The target was a GYD domain-containing protein from a Deltaproteobacteria bacterium.

Target sequence: MPVYVSLLRFTQQGVEAVKEQGSRMDRIKEAYRAAGGELIAYYATRGRYDGIAVYRMKDDAAAAAFCLAIMSKGNVRSETMRAFEEAEYREILGNLPS

Starting antibody Fv, numbered sequentially along each chain: VH: QVQLKQSDAELVKPGASVKISCKASGYTFTEYLIHWVKQKPEQGLDWIGYIDPEDGDTKYNEKFKDKVTLTADKSSSTASMHLNSLTSEDSAVYFCKRLDSDNAYWGQGTTLTVSS VL: DILMTQSHKFMSTSVGDRVSITCKASQDIVLFLAWYQQKPGRSPKVLIYSARYRATGVPDRFTGSGSGTDFTLTISNVQSEDLTDYFCQQLFDEPRTFGVGTKLELK

This is the structural model for those sequences.
Amino acid sequence: MPVYVSLLRFTQQGVEAVKEQGSRMDRIKEAYRAAGGELIAYYATRGRYDGIAVYRMKDDAAAAAFCLAIMSKGNVRSETMRAFEEAEYREILGNLPS
Amino acid sequence: QVQLKQSDAELVKPGASVKISCKASGYTFTEYLIHWVKQKPEQGLDWIGYIDPEDGDTKYNEKFKDKVTLTADKSSSTASMHLNSLTSEDSAVYFCKRLDSDNAYWGQGTTLTVSS
Amino acid sequence: DILMTQSHKFMSTSVGDRVSITCKASQDIVLFLAWYQQKPGRSPKVLIYSARYRATGVPDRFTGSGSGTDFTLTISNVQSEDLTDYFCQQLFDEPRTFGVGTKLELK
Repeated sequence: MPVYVSLLRFTQQGVEAVKEQGSRMDRIKEAYRAAGGELIAYYATRGRYDGIAVYRMKDDAAAAAFCLAIMSKGNVRSETMRAFEEAEYREILGNLPS
Repeated sequence: QVQLKQSDAELVKPGASVKISCKASGYTFTEYLIHWVKQKPEQGLDWIGYIDPEDGDTKYNEKFKDKVTLTADKSSSTASMHLNSLTSEDSAVYFCKRLDSDNAYWGQGTTLTVSS
Repeated sequence: DILMTQSHKFMSTSVGDRVSITCKASQDIVLFLAWYQQKPGRSPKVLIYSARYRATGVPDRFTGSGSGTDFTLTISNVQSEDLTDYFCQQLFDEPRTFGVGTKLELK
């Protein structure tokens, strides 16, 4: 399954939600599973972004649907990238023309 | 292999309480939520809520919050649902389930009969 | 609560036919819909997750389609073992509500 990286920023509503419920890693993992994916890693960060999620989804449409669903709840905004693991990237380089 | 094994059928009187158990095996119990579902004949399925076995965090469907209490015991890998003040409306088959990305694992169901 | 509506409680079909079972959500749930099959006396079995992906081991005669509010489970080349109950469930928001089910019967 393809790998994605989402860079997350809390909205004001999201900050309030975190205070109320605390860290709920298994709820977060469950949300990815409900979308047919799997969370590989999550890092709370300081600076421009509040978190980084690395995850697998079935395809680009599934990843886009998940990101829309998360943002539609109003707690986070995300910037999402398709990521390639080392083996995938080596294959891409091997298929470069000329 | 992932298995959820539920306790045996129960026959109880109105006003009593009952505990339905769900023993998990074949995976790390604390890494997945356990969901509970009620099924009455001819009325379909109702989502009751879930428990996180890691820390006991729960979420309840509002219609069940005064009826149901969910618990989990890490040492026995067992999630439990306690139903109080039983009435005939509580007679149903109750399932535990665990969600995965491409599958869902269900217990075999526990039939609860509330009869005077 | 998101209401899940399966408009037909019963549907008649014949072995070998193509049948479509519908499910409508009261609000946009994107792709967050699962389809389940349940045989009498058994627990539900997931057929389709995220509206359109077959669960492991599910025959390819089962296909899911739709997004947003309108969803369809299509069974091509219906087999005798397919004559049972089918439920949709939304996983977009809590409570994670179900449709009332559609029973597929022999014509």

All structures and binding outcomes described here were computed rather than measured.

In round 1, changing light-chain valine 30 to phenylalanine raised predicted binding. In CDR-L1, the valine had packed against target Ala65, whereas the ring reached Leu68, Ala69 and Ser72, probably covering more of that helix. This variant became the parent.

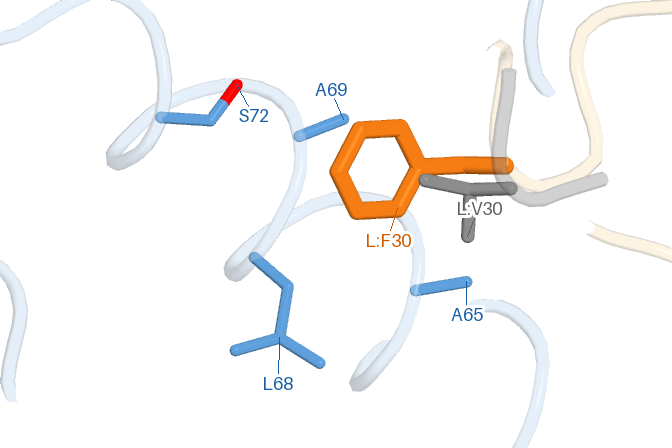
Light-chain valine 30 to phenylalanine beside target Ala65, Leu68, Ala69 and Ser72, with the old side chain gray, the new orange and the target blue. Each close-up shows one of several predicted models, with close polar atoms joined by dashes; the text goes by what most predictions agree on, which may be fewer bonds.

In round 2, light-chain tyrosine 53 to phenylalanine was predicted to be roughly equivalent to the parent. This CDR-L2 residue still lay against target Lys58 but lost its hydrogen bond to Asp59, suggesting that the hydroxyl contributed little. The parent was retained.

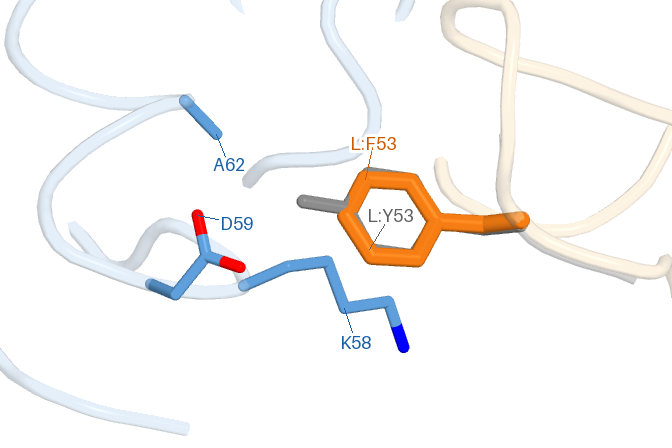
Light-chain tyrosine 53 to phenylalanine near target Lys58 and Asp59.

Following substitution of light-chain leucine 31 to valine in round 3, modelled binding was much weaker. The CDR-L1 leucine had rested on target Ala65, which a shorter side chain may not reach, although the variant could not be placed reliably.

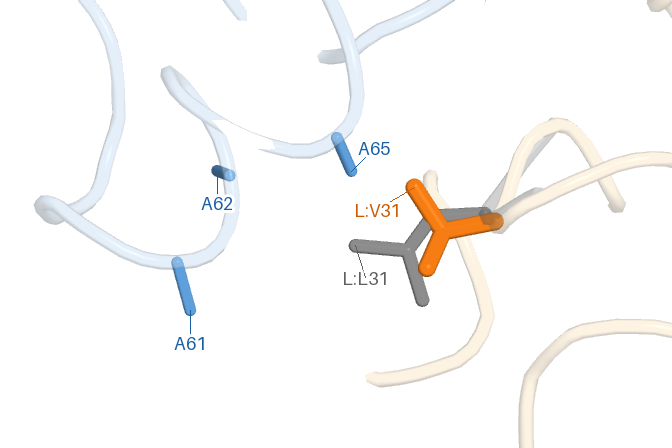
Light-chain leucine 31 to valine, overlaid on the parent's pose near target Ala65.

Introducing heavy-chain aspartate 55 to threonine and leucine 99 to valine in round 4 sharply lowered predicted binding. Asp55 (CDR-H2) had touched target Ser23 and hydrogen-bonded to its backbone, while Leu99 (CDR-H3) had packed against target Glu30, Arg33 and Ala34. No dependable complex emerged, and this round could not separate the two effects.

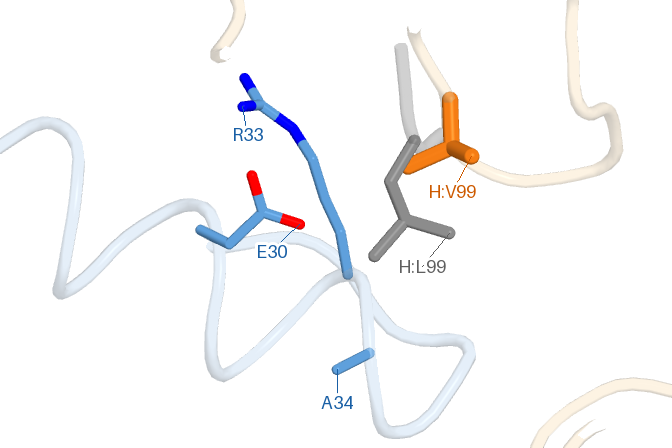
Heavy-chain leucine 99 to valine, overlaid on the parent's pose near target Glu30, Arg33 and Ala34.

In round 5, heavy-chain aspartate 52 to lysine with light-chain phenylalanine 32 to isoleucine gave weaker predicted binding than the parent. In CDR-H2, Lys52 replaced a like-charge approach to target Asp26 with a salt bridge. In CDR-L1, Ile32 kept target Ala34 and Ala35 but lost Phe66 and Ala69. The lost packing may have outweighed the better charge pairing, but neither substitution was tested alone.

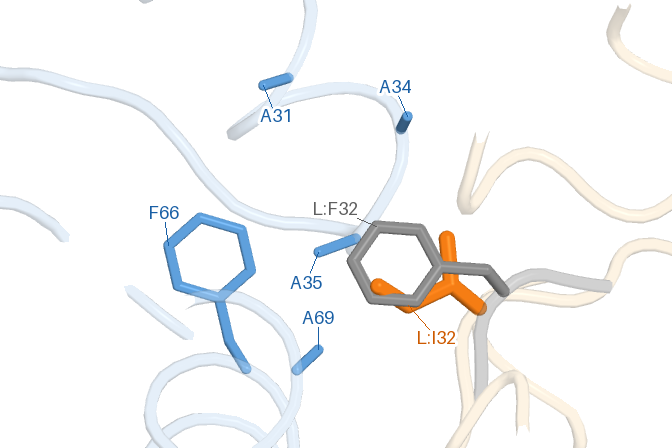
Light-chain phenylalanine 32 to isoleucine near target Ala34, Ala35, Phe66 and Ala69.

After heavy-chain serine 101 to threonine and light-chain tyrosine 49 to glycine in round 6, the antibody was predicted to bind more strongly. Thr101 (CDR-H3) stayed against target loop residues Gly36 and Gly37 and added a hydrogen bond to the Gly37 backbone. Removing the framework tyrosine sacrificed packing on target Gly36 and Lys58 and a hydrogen bond to Lys58. Elsewhere, heavy-chain Asp55 and Asp57 gained salt bridges to target Arg24, suggesting a small shift in fit. Neither substitution could be credited separately, and both passed into the new parent.

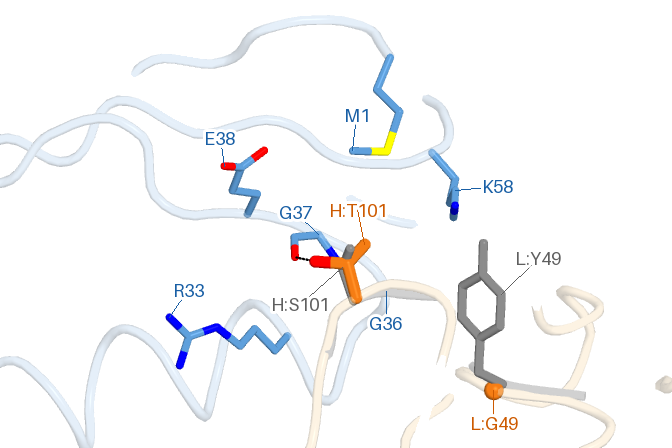
Heavy-chain serine 101 to threonine and light-chain tyrosine 49 to glycine near target Gly36, Gly37 and Lys58.

Introducing heavy-chain aspartate 57 to tyrosine and light-chain phenylalanine 30 to valine in round 7 lowered predicted binding. Tyr57 (CDR-H2) packed against target Arg27 but gave up salt bridges to Arg24 and Arg27, although heavy-chain Asp52 and Asp55 now paired with Arg27. Val30 retreated to target Ala65, undoing the wider helix contact from round 1. Either substitution could have contributed.

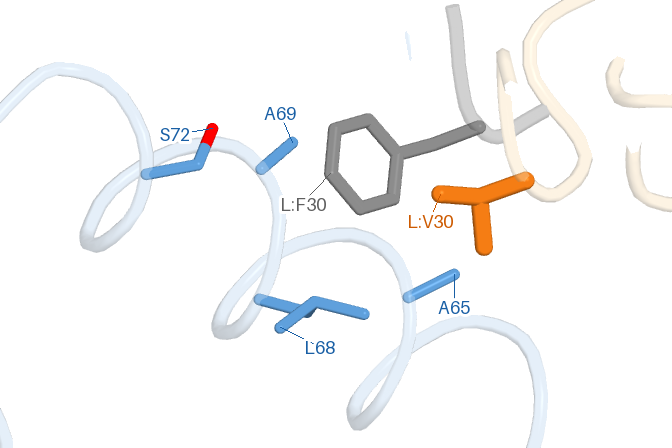
Light-chain phenylalanine 30 to valine near target Ala65, Leu68, Ala69 and Ser72.

In round 8, heavy-chain aspartate 100 to glycine with aspartate 102 to glutamate was computed to be far weaker than the parent. Position 100 only grazed target Arg33 before and after, and Glu102 preserved the salt bridge to target Lys58. However, heavy-chain Thr101 lost its Gly36 packing and Gly37 hydrogen bond, and light-chain Ser50 lost its packing on target Ala35. The pair may have reshaped CDR-H3, where both sat.

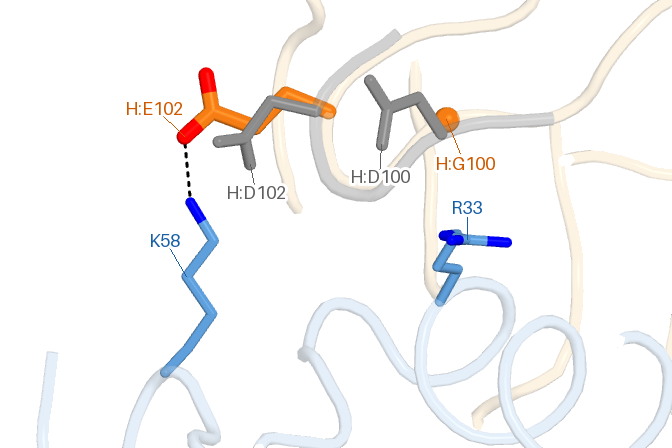
Heavy-chain aspartate 100 to glycine and aspartate 102 to glutamate near target Arg33 and Lys58.

Following heavy-chain leucine 99 to valine alone in round 9, predicted binding was much weaker, with no reliable placement. This substitution therefore sufficed for a loss like that in round 4. Valine, shorter and branched nearer the backbone, probably could not span target Glu30, Arg33 and Ala34 as leucine had.

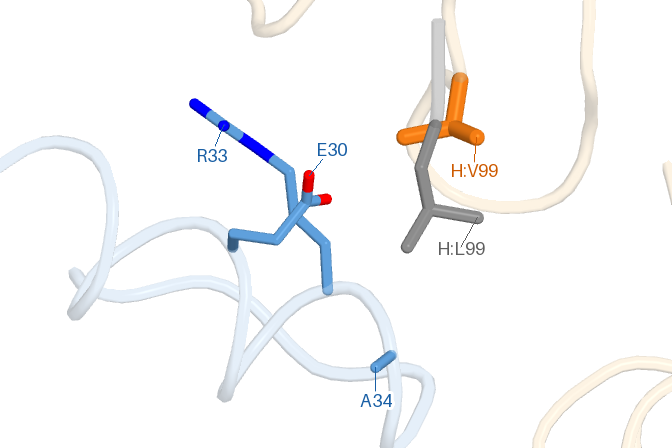
Heavy-chain leucine 99 to valine, superimposed on the parent's pose beside target Glu30, Arg33 and Ala34.

Introducing heavy-chain aspartate 100 to glycine alone in round 10 reduced modelled binding. Contact with target Arg33 remained marginal, but heavy-chain Thr101 again left target Gly36, while light-chain Tyr53 gained target Ala62. Glycine may have loosened the loop. The loss was smaller than in round 8, suggesting that Glu102 had added to it there.

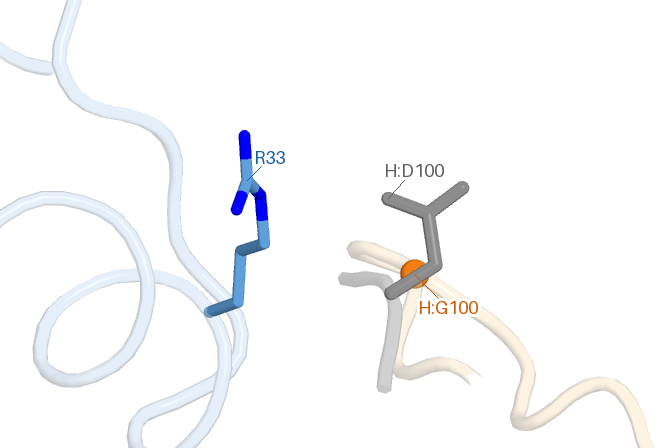
Heavy-chain aspartate 100 to glycine near target Arg33.

In round 11, light-chain phenylalanine 32 to tyrosine was predicted to be far weaker than the parent and left the binding mode uncertain. The phenylalanine had nestled among target Ala34, Ala35, Phe66 and Ala69, a nonpolar site that probably offered an added hydroxyl neither room nor a partner.

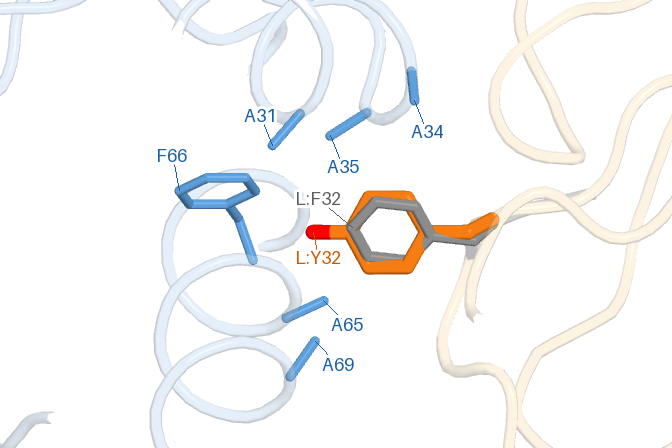
Light-chain phenylalanine 32 to tyrosine, overlaid on the parent's pose near target Ala34, Ala35, Phe66 and Ala69.

After heavy-chain aspartate 55 to threonine alone in round 12, computed binding fell steeply, and the complex was poorly defined. Neutral threonine could not reproduce the aspartate's salt bridge to target Arg24, a plausible cause of the decline.

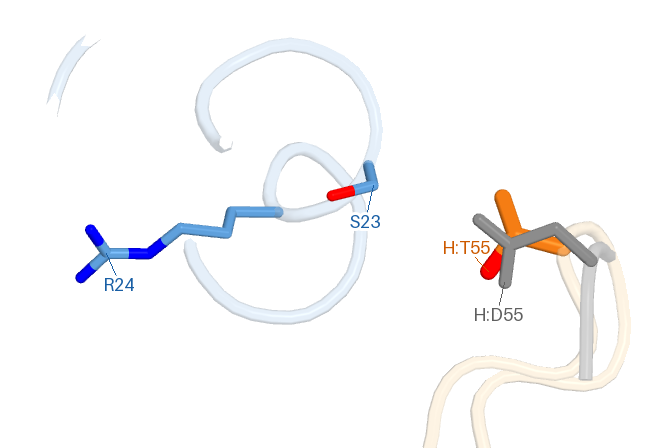
Heavy-chain aspartate 55 to threonine near target Ser23 and Arg24.

Introducing heavy-chain leucine 99 to valine and threonine 101 to serine in round 13 greatly lowered predicted binding. These CDR-H3 residues had engaged the target's Glu30–Ala34 helical stretch and Gly36–Gly37 loop, respectively, but the variant found no convincing orientation. Because Val99 alone had caused a large loss, the serine's effect could not be judged.

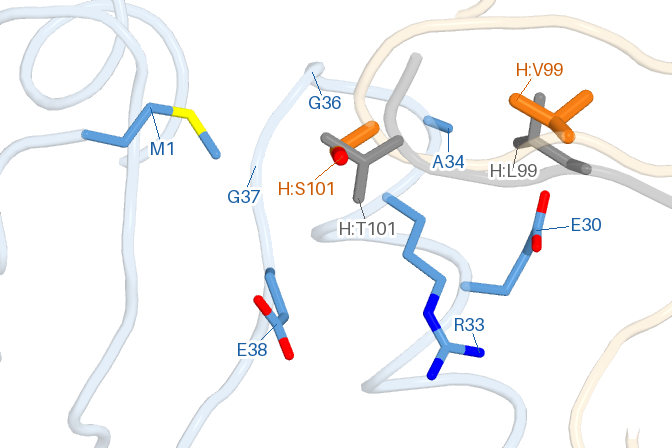
Heavy-chain leucine 99 to valine and threonine 101 to serine near target Glu30, Arg33, Ala34, Gly36 and Gly37.

In round 14, light-chain tyrosine 53 to arginine gave far weaker predicted binding than the parent, without a trustworthy placement. Although arginine might have paired with target Asp59, it replaced the ring against target Lys58 with a like charge. Together with round 2, this suggested that the ring mattered more than the hydrogen bond.

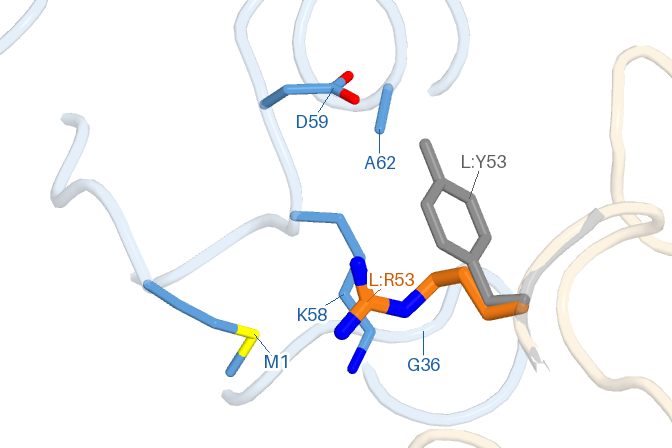
Light-chain tyrosine 53 to arginine, overlaid on the parent's pose near target Lys58 and Asp59.

Following heavy-chain tyrosine 32 to aspartate and light-chain aspartate 93 to tyrosine in round 15, the antibody was expected to bind much more weakly. Tyr32 (CDR-H1) had lain against target Arg33, and Asp93 (CDR-L3) had only brushed target Lys73. Losing the ring on the arginine may have been costly, but the variant's position was unresolved and neither substitution was isolated.

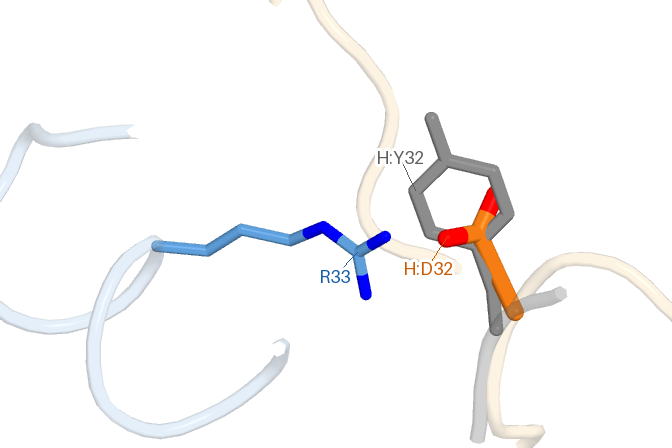
Heavy-chain tyrosine 32 to aspartate, overlaid on the parent's pose near target Arg33.

Introducing heavy-chain leucine 33 to phenylalanine and histidine 35 to tyrosine in round 16 sharply reduced predicted binding and yielded no reliable complex. In CDR-H1, Leu33 had packed against target Asp26 and Glu30, and His35 had hydrogen-bonded to Glu30. Either larger side chain may have crowded this helix face.

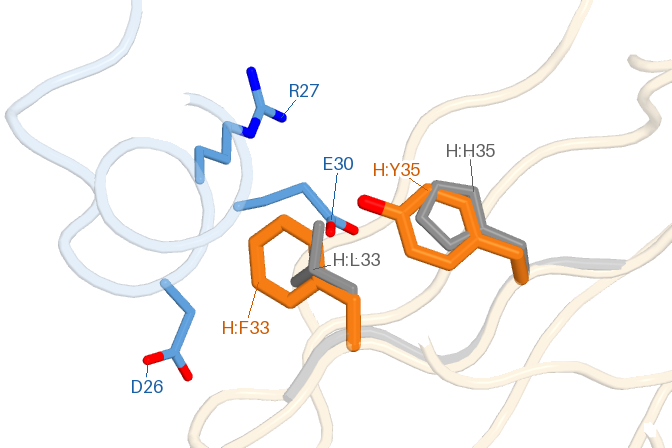
Heavy-chain leucine 33 to phenylalanine and histidine 35 to tyrosine, overlaid on the parent's pose near target Asp26 and Glu30.

In round 17, heavy-chain aspartate 100 to arginine with light-chain phenylalanine 30 to glutamine was modelled as far weaker than the parent. Arg100 brought a like charge near target Arg33, and polar Gln30 replaced the ring on target Leu68, Ala69 and Ser72. Both were plausible liabilities, but the variant could not be positioned confidently and their effects remained entangled.

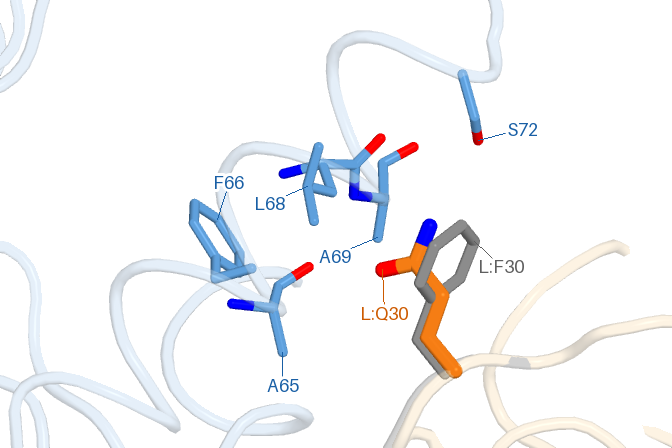
Light-chain phenylalanine 30 to glutamine, overlaid on the parent's pose near target Leu68, Ala69 and Ser72.

The best design came from round 6 and carried light-chain Phe30 and Gly49 with heavy-chain Thr101. Its interface was modelled with confidence, and its predicted binding far exceeded that of the starting antibody.

Final sequence: VH: QVQLKQSDAELVKPGASVKISCKASGYTFTEYLIHWVKQKPEQGLDWIGYIDPEDGDTKYNEKFKDKVTLTADKSSSTASMHLNSLTSEDSAVYFCKRLDTDNAYWGQGTTLTVSS VL: DILMTQSHKFMSTSVGDRVSITCKASQDIFLFLAWYQQKPGRSPKVLIGSARYRATGVPDRFTGSGSGTDFTLTISNVQSEDLTDYFCQQLFDEPRTFGVGTKLELK

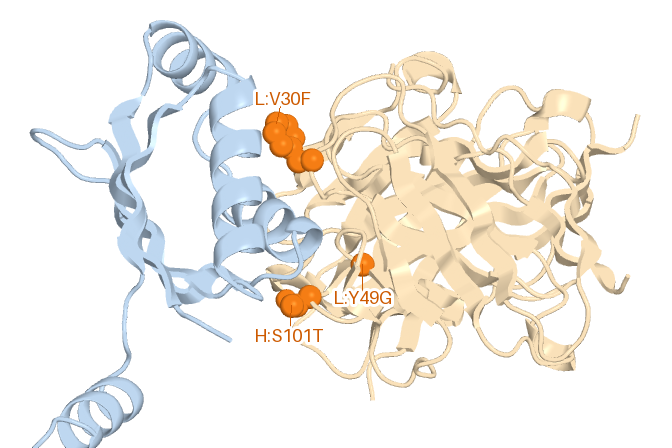
The final complex, with the target pale blue, the antibody pale orange and side chains differing from the start as orange spheres.

Overall, the predictions favored nonpolar coverage of the target's alanine-rich helical surfaces: light-chain Phe30 over Leu68, Ala69 and Ser72, Leu31 on Ala65, Phe32 among Ala34, Ala35, Phe66 and Ala69, and heavy-chain Leu99 across Glu30, Arg33 and Ala34. They also favored an acidic heavy-chain residue 55 facing target Arg24 and an aromatic light-chain residue 53 against target Lys58. Heavy-chain Asp57 by target Arg24 and Arg27, Tyr32 on Arg33, Leu33 and His35 at Glu30, and Thr101 on the glycine loop were supported only by combined substitutions, as was light-chain Gly49. The predictions argued against shortening light-chain Leu31 or heavy-chain Leu99, adding a hydroxyl to light-chain Phe32, placing arginine at light-chain position 53, or putting glycine at heavy-chain position 100, despite its minimal direct contact.